The surface this binder covers centers on the last strand of its target, a UspA domain-containing protein from the Terrabacteria group. It takes in the loop leading to that strand and parts of the neighboring helices. The binder, a 72-residue minibinder, pairs its first strand with the target's last, backbone to backbone.

Target sequence: MFKNILLPYDFENDFSAIPDYLEKVTDEDSVVVIYHVVTENDLAISVKYYNKHKEDIIREKEKKLTPFLRELEKRDIQYKIDVDFGHIKDTILEKITSGDINNGEFDLVIMSNHRVDLNIKHVLGDVTHKIAKRSSVPVLIVK

Starting binder: NKGKAIIELSKEALKLAGFSPETVKRIMDLLRKAGFVVKRIFVPGSDAVNLLVIPKDNEEIRKDLNVKELPD

The predicted pose of the binder on its target:
Amino acid sequence: MFKNILLPYDFENDFSAIPDYLEKVTDEDSVVVIYHVVTENDLAISVKYYNKHKEDIIREKEKKLTPFLRELEKRDIQYKIDVDFGHIKDTILEKITSGDINNGEFDLVIMSNHRVDLNIKHVLGDVTHKIAKRSSVPVLIVK
Amino acid sequence: NKGKAIIELSKEALKLAGFSPETVKRIMDLLRKAGFVVKRIFVPGSDAVNLLVIPKDNEEIRKDLNVKELPD
């Protein structure tokens, strides 16, 4: 079983299949790090037009995770939430390299991508597949 | 939909242990034990090891994927 799992999470993809995959590859000692990256553009918009601070943005993103967290809790999947700001691809790759401060190195990255397509054209343009190509850790891409 | 998945084992993921069929086999065996159908597949333009991972109770979608399967 995998013990320290990174789950890059975004609110634009379908994550409904992810809890069942996690249940199969985890055990009671496993921890899932749910990792959301807020882009610099979204930060700038939130600050400029909505008068928000980073802490406000983090709380909003954590609140939006509630339905997904309930699905993990139903399956007794342990998790923690981590939110960073930056370029999505580079920030996720740095997180993979750095590991989790409390749980150490990741042994699996699981990603959702409704655009997972096995033909060449889509693979080359997809952020998910670009991360998978450069990851130092196995990447499970769920469609 | 139960979905389907691909595991990509990049050169970076394999670098510390070298390229090892034992590492790939260990991951495949672990996933098969967890209840997945696991097949190595060809992905054009990829120099990684690519594994198709499908829940065993959703194996029938495998025929619709139109992928070239490789030997283990």

All structures here are models, and every effect on binding is an estimate that no experiment has tested. Each mutant is made from, and compared with, the best design so far: the incumbent.

## I6K and F36Y

What happens with I6K in the binder's first strand and F36Y in its second? Computed binding goes down sharply. I6 makes a backbone hydrogen bond with target I141, while F36 rests against target Y21, K24 and V25. Both swaps add polarity, but the mutant has no reliable pose, and this pair alone cannot apportion the damage.

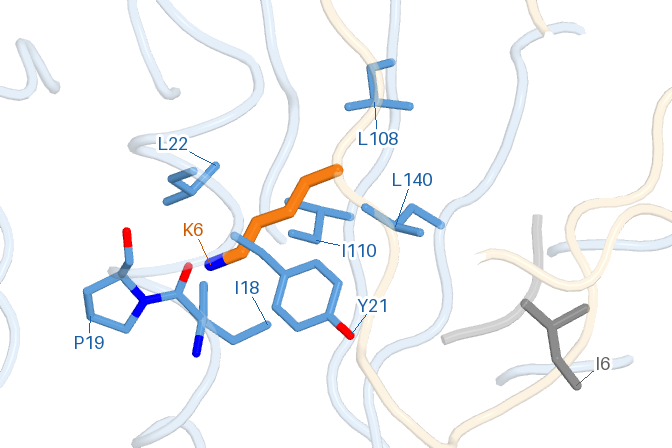
I6K overlaid on the incumbent's pose, with the old side chain gray, the new one orange, and target residues including Y21, L108 and L140 blue. The close-ups each come from a single predicted structure, whose polar contacts are dashed; the text counts only contacts that most of the models share.

## I6N

How does I6N fare by itself? It is predicted to impair binding. Asparagine could still make the backbone bond to target I141, but it favors strands less than isoleucine does. That may unsettle the pairing, though the mutant's placement is too uncertain to tell.

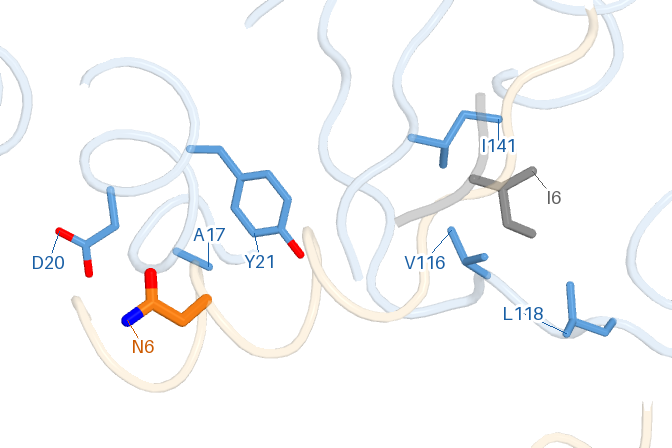
I6N overlaid on the incumbent's pose, with target V116, L118 and I141.

## N50I and P55D

What about N50I with P55D, both in the third strand? This mutant is less likely to bind, by the model. N50 has no consistent target contact, whereas P55 leans on target Y21. A charged aspartate may suit that ring poorly, but the new contacts are uncertain and either swap could be responsible.

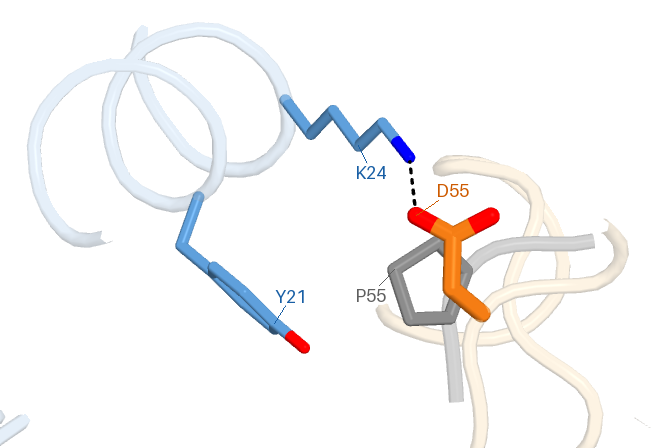
P55D with target Y21 and K24.

## F36Y

What does F36Y do alone? Computed binding goes down, though less than when I6K accompanies it. Phenylalanine lies against Y21, K24 and V25 on a target helix, where an added hydroxyl may lack room or a hydrogen-bond partner. No dependable pose is available to check this.

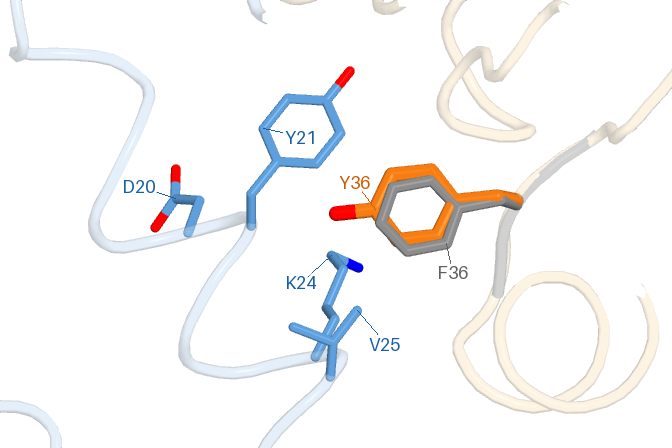
F36Y with target Y21, K24 and V25.

## I7Q

Where does I7Q, in the middle of the first strand, leave the design? It is far less likely to bind, by the model. I7 meets the hydrophobic target residues V139 and L140, and the mutant cannot be placed with confidence. Burying a polar amide there is probably costly.

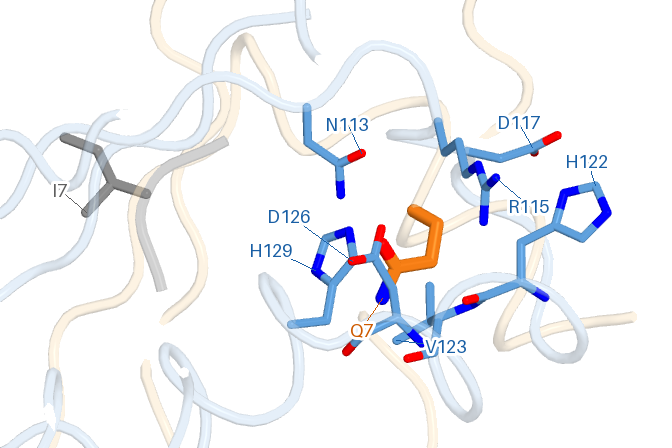
I7Q overlaid on the incumbent's pose, with target H122, V123 and H129.

## E8A and L9Y

Further along that strand, what comes of E8A with L9Y? The pair is predicted to impair binding. E8 touches target A132 and bonds backbone to backbone with V139, while L9 sits against target P138. Alanine may offer too little surface, or tyrosine too much bulk; the uncertain pose leaves both possibilities open.

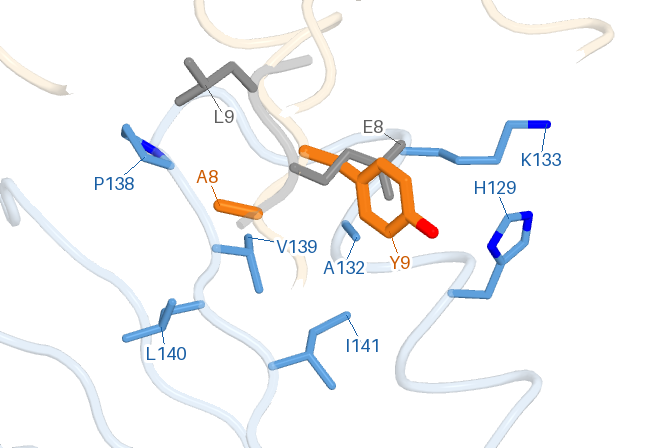
E8A and L9Y with target A132, P138 and V139.

## S10F

What is the effect of S10F, in the loop after the strand? Computed binding drops steeply. The small serine tucks against target K133 and hydrogen-bonds to the backbone of target S135. Phenylalanine lacks the hydroxyl and probably crowds this turn, although no trustworthy pose emerges.

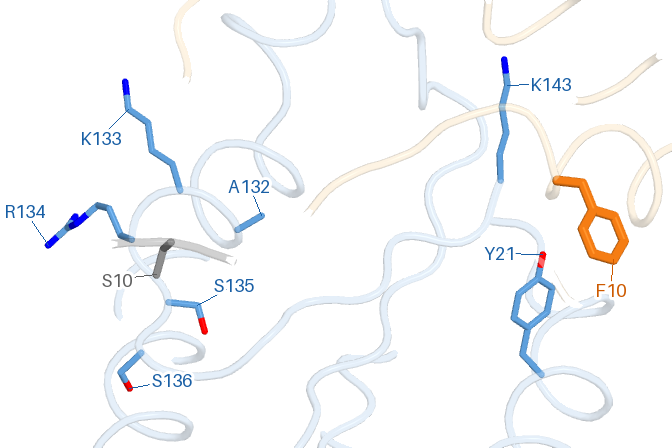
S10F overlaid on the incumbent's pose, with target K133, S135 and S136.

## K4Y

And K4Y, in the loop before the strand? Computed binding goes up, and this mutant becomes the incumbent. Tyrosine keeps the lysine's backbone pairing and packing with target K143, adds contact with target L118, and bonds through its backbone to target Y21. Elsewhere, binder V43 now meets target L124. The broad ring plausibly offers better packing than a flexible lysine.

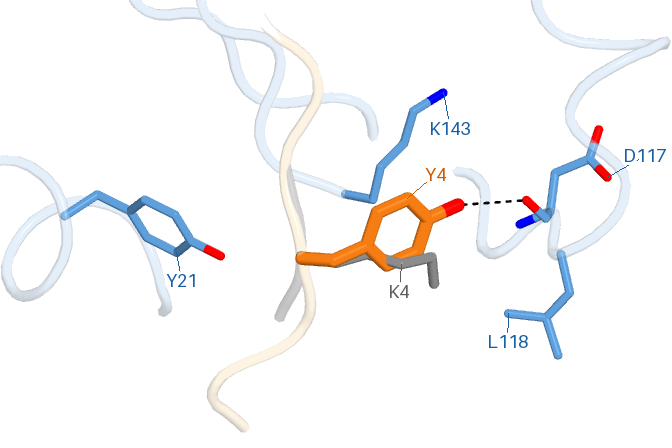
K4Y with target Y21, L118 and K143.

## A5L

Next door, what does A5L bring? It is predicted to impair binding severely. Leucine touches the same target residues as alanine: Y21, L140 and V142. Yet binder Y4 loses its bond to target Y21, and binder I7 and F36 lose target V139 and V25, respectively. The larger side chain seems to wedge the surfaces apart.

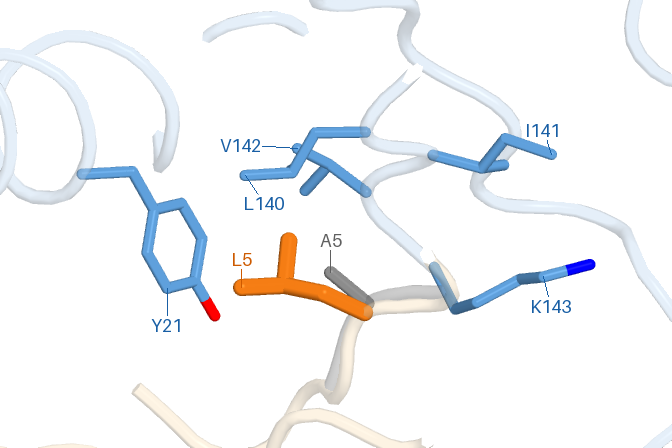
A5L with target Y21, L140 and V142.

## A5E

How does A5E compare with the incumbent? By the model, it is much less likely to bind, and its pose is unresolved. Glutamate would bring both bulk and charge to alanine's niche among target Y21, L140 and V142. Together with leucine, it suggests that space here is tight.

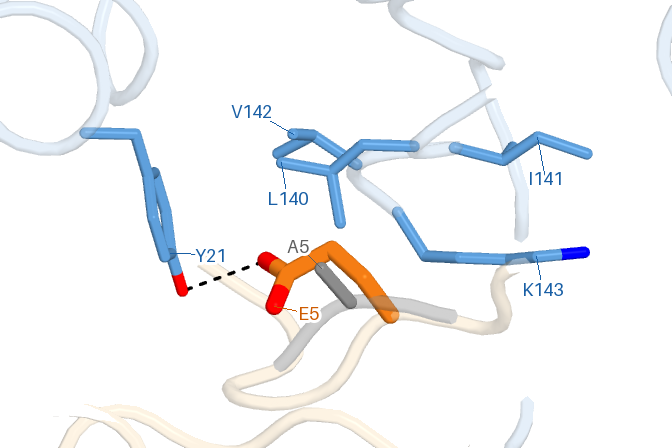
A5E with target Y21, L140 and V142.

## Y4R

Back in the loop, what follows from Y4R? Computed binding goes far down. Arginine keeps the backbone bonds to target Y21 and K143 and adds a bond to the backbone of V116, but gives up packing against L118 and K143. Binder V43 and V67 also lose target L124 and I120, respectively. An extra hydrogen bond apparently cannot repay the lost packing.

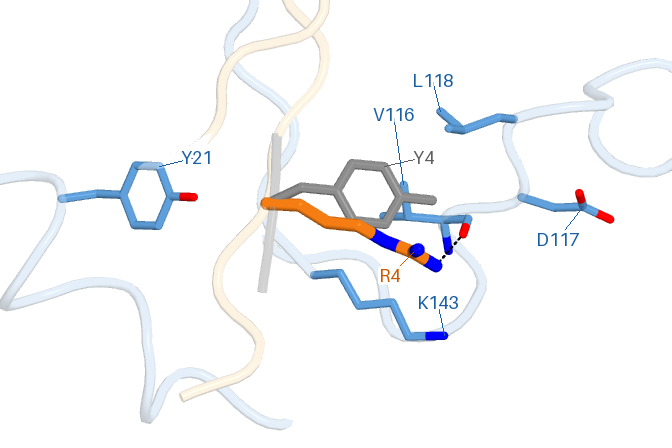
Y4R with target V116, L118 and K143.

## I7M

What does the first strand make of I7M? This swap is predicted to improve binding greatly, and it joins K4Y in the incumbent. I7 had been touching target P138, V139 and L140; methionine keeps only P138 and L140. Binder Y4 also loses its bond to target Y21, and binder V43 leaves target I120 and L124. These losses do not explain the gain. Perhaps a flexible side chain fits better here, provided it is nonpolar, unlike glutamine.

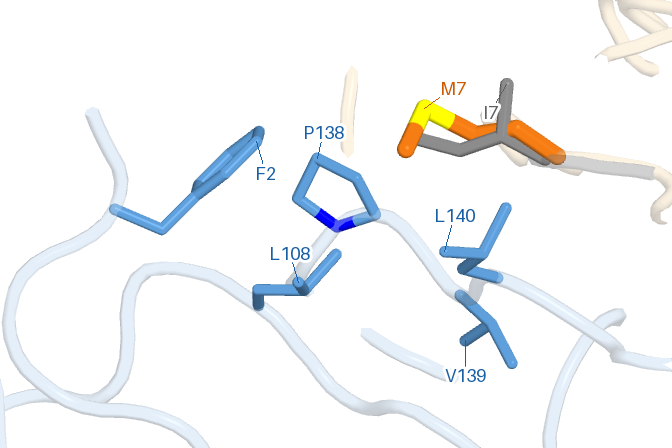
I7M with target P138, V139 and L140.

## A13G and L16I

In the first helix, what do A13G and L16I change? Computed binding stays about level, so the incumbent remains. A13 rests on target S136 and V137, whereas glycine only grazes S135 and S136. I16 lacks the contact that L16 makes with target S136. Binder S10 trades its earlier contacts for a bond to the backbone of target K133, which may offset the losses.

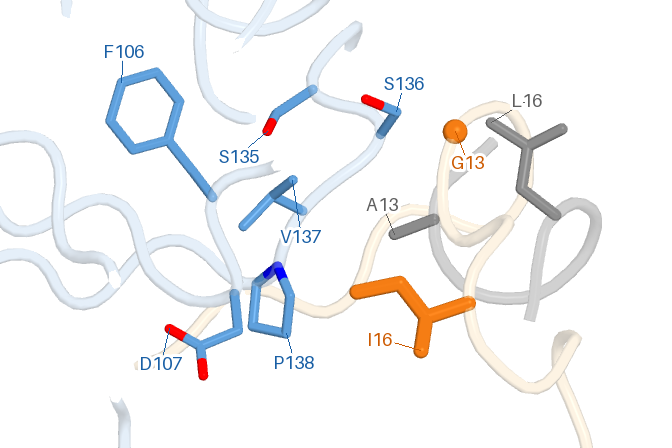
A13G and L16I with target S135, S136 and V137.

## E8V

How does the strand swap E8V turn out? The mutant is more likely to bind, by the model, and takes over as incumbent. Valine keeps glutamate's contact with target A132 and its backbone bond with V139, so the contacts offer no explanation. Valine's preference for strands and its nonpolar surface are plausible reasons.

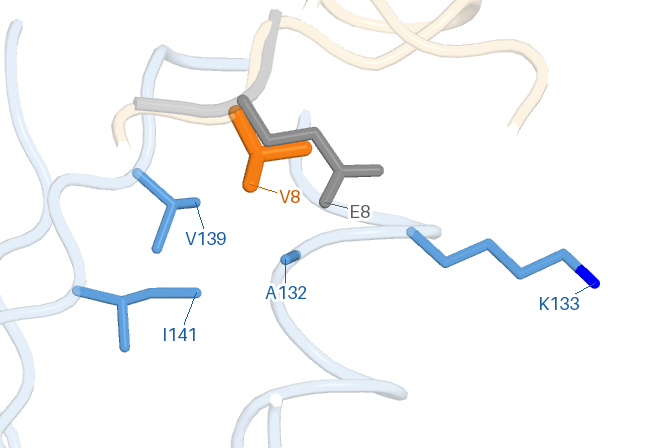
E8V with target A132 and V139.

## E12R and L30K

What if E12R and L30K put positive charges on the first and second helices? Predicted binding is essentially unchanged, and neither swap is kept. Arginine touches target S136 as glutamate does, while lysine retains leucine's contact with target F2 and also reaches M1. These sites may be exposed enough to leave the charges in water.

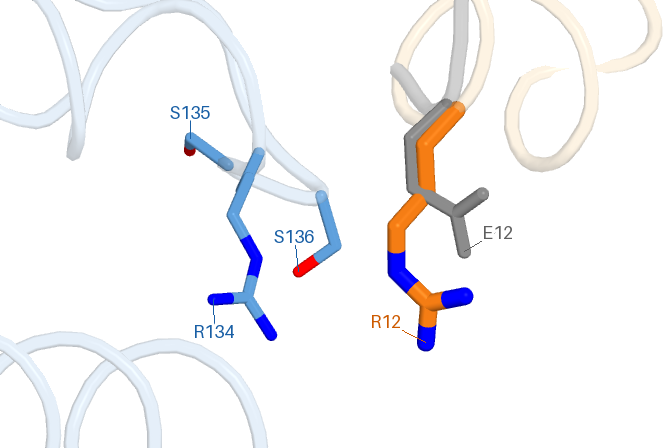
E12R with target R134, S135 and S136.

## T23W and D57E

What results from T23W in the second helix and D57E in a loop? Computed binding rises, and both swaps enter the incumbent. Neither old residue engages the target consistently. Now W23 lies against target P138, E57 forms a salt bridge with target K24, and binder L30 gains target M1. Rings stack well on proline, and glutamate reaches farther than aspartate, so either swap or both could contribute.

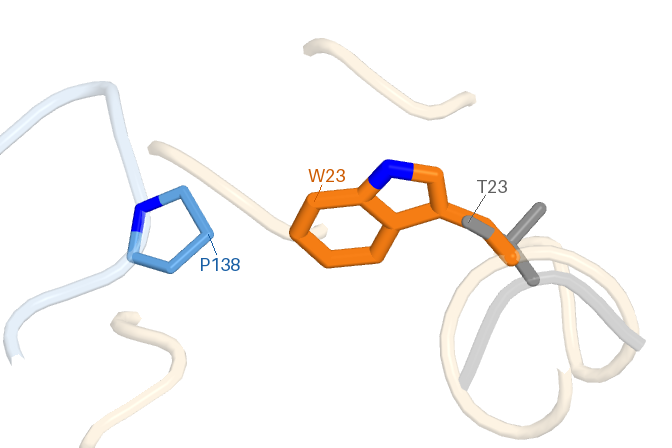
T23W with target P138.

## I6M

What does I6M do in the first strand? By the model, the mutant is about as likely to bind as the incumbent, which stays. Methionine preserves the backbone bond with target I141 and adds contact with target I120, to no evident benefit.

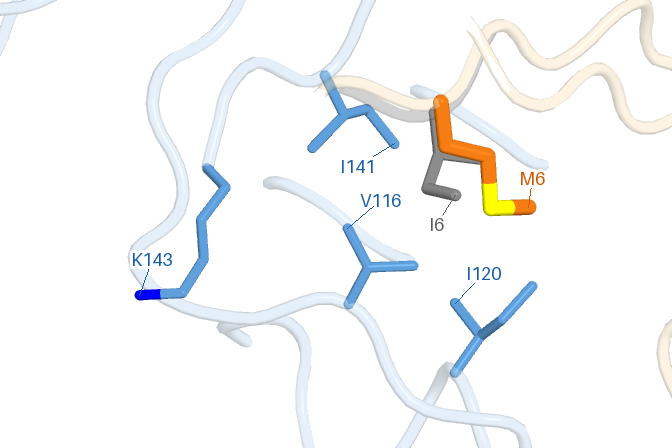
I6M with target I120 and I141.

## What this target wants

The best design carries K4Y, I7M, E8V, T23W and D57E, and is predicted to bind far better than the start, with a confidently modeled interface.

Final binder: NKGYAIMVLSKEALKLAGFSPEWVKRIMDLLRKAGFVVKRIFVPGSDAVNLLVIPKENEEIRKDLNVKELPD

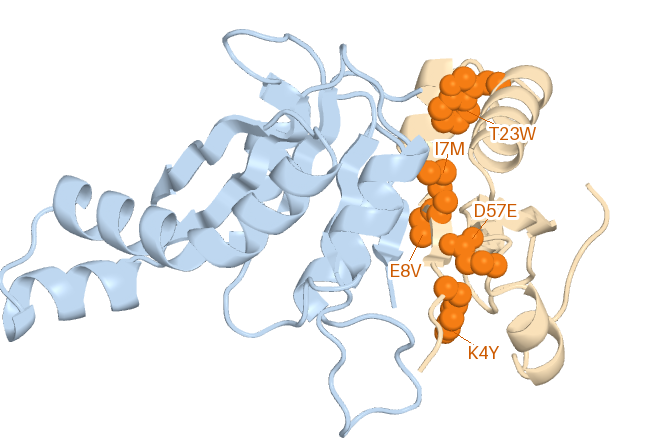
The final complex, with the target pale blue, the binder pale orange, and side chains that differ from the start as orange spheres.

The predictions favor a binder whose positions 4, 6 and 8 pair with the backbone of target K143, I141 and V139. Among the residues tried, they prefer aromatic tyrosine at 4, small alanine at 5, nonpolar isoleucine or methionine at 6, methionine at 7 against target P138 and L140, and valine at 8 against target A132.

Around that strand, they favor a small hydrogen-bonding serine at binder position 10 and phenylalanine at 36. Tryptophan at 23 and glutamate at 57, reaching target P138 and K24, are supported only as a pair. Binder positions 12, 13, 16 and 30 tolerate the paired swaps tried. The changes to avoid, by the model, are bulk at 5 or 10, arginine at 4, and added polarity at 6, 7 or 36.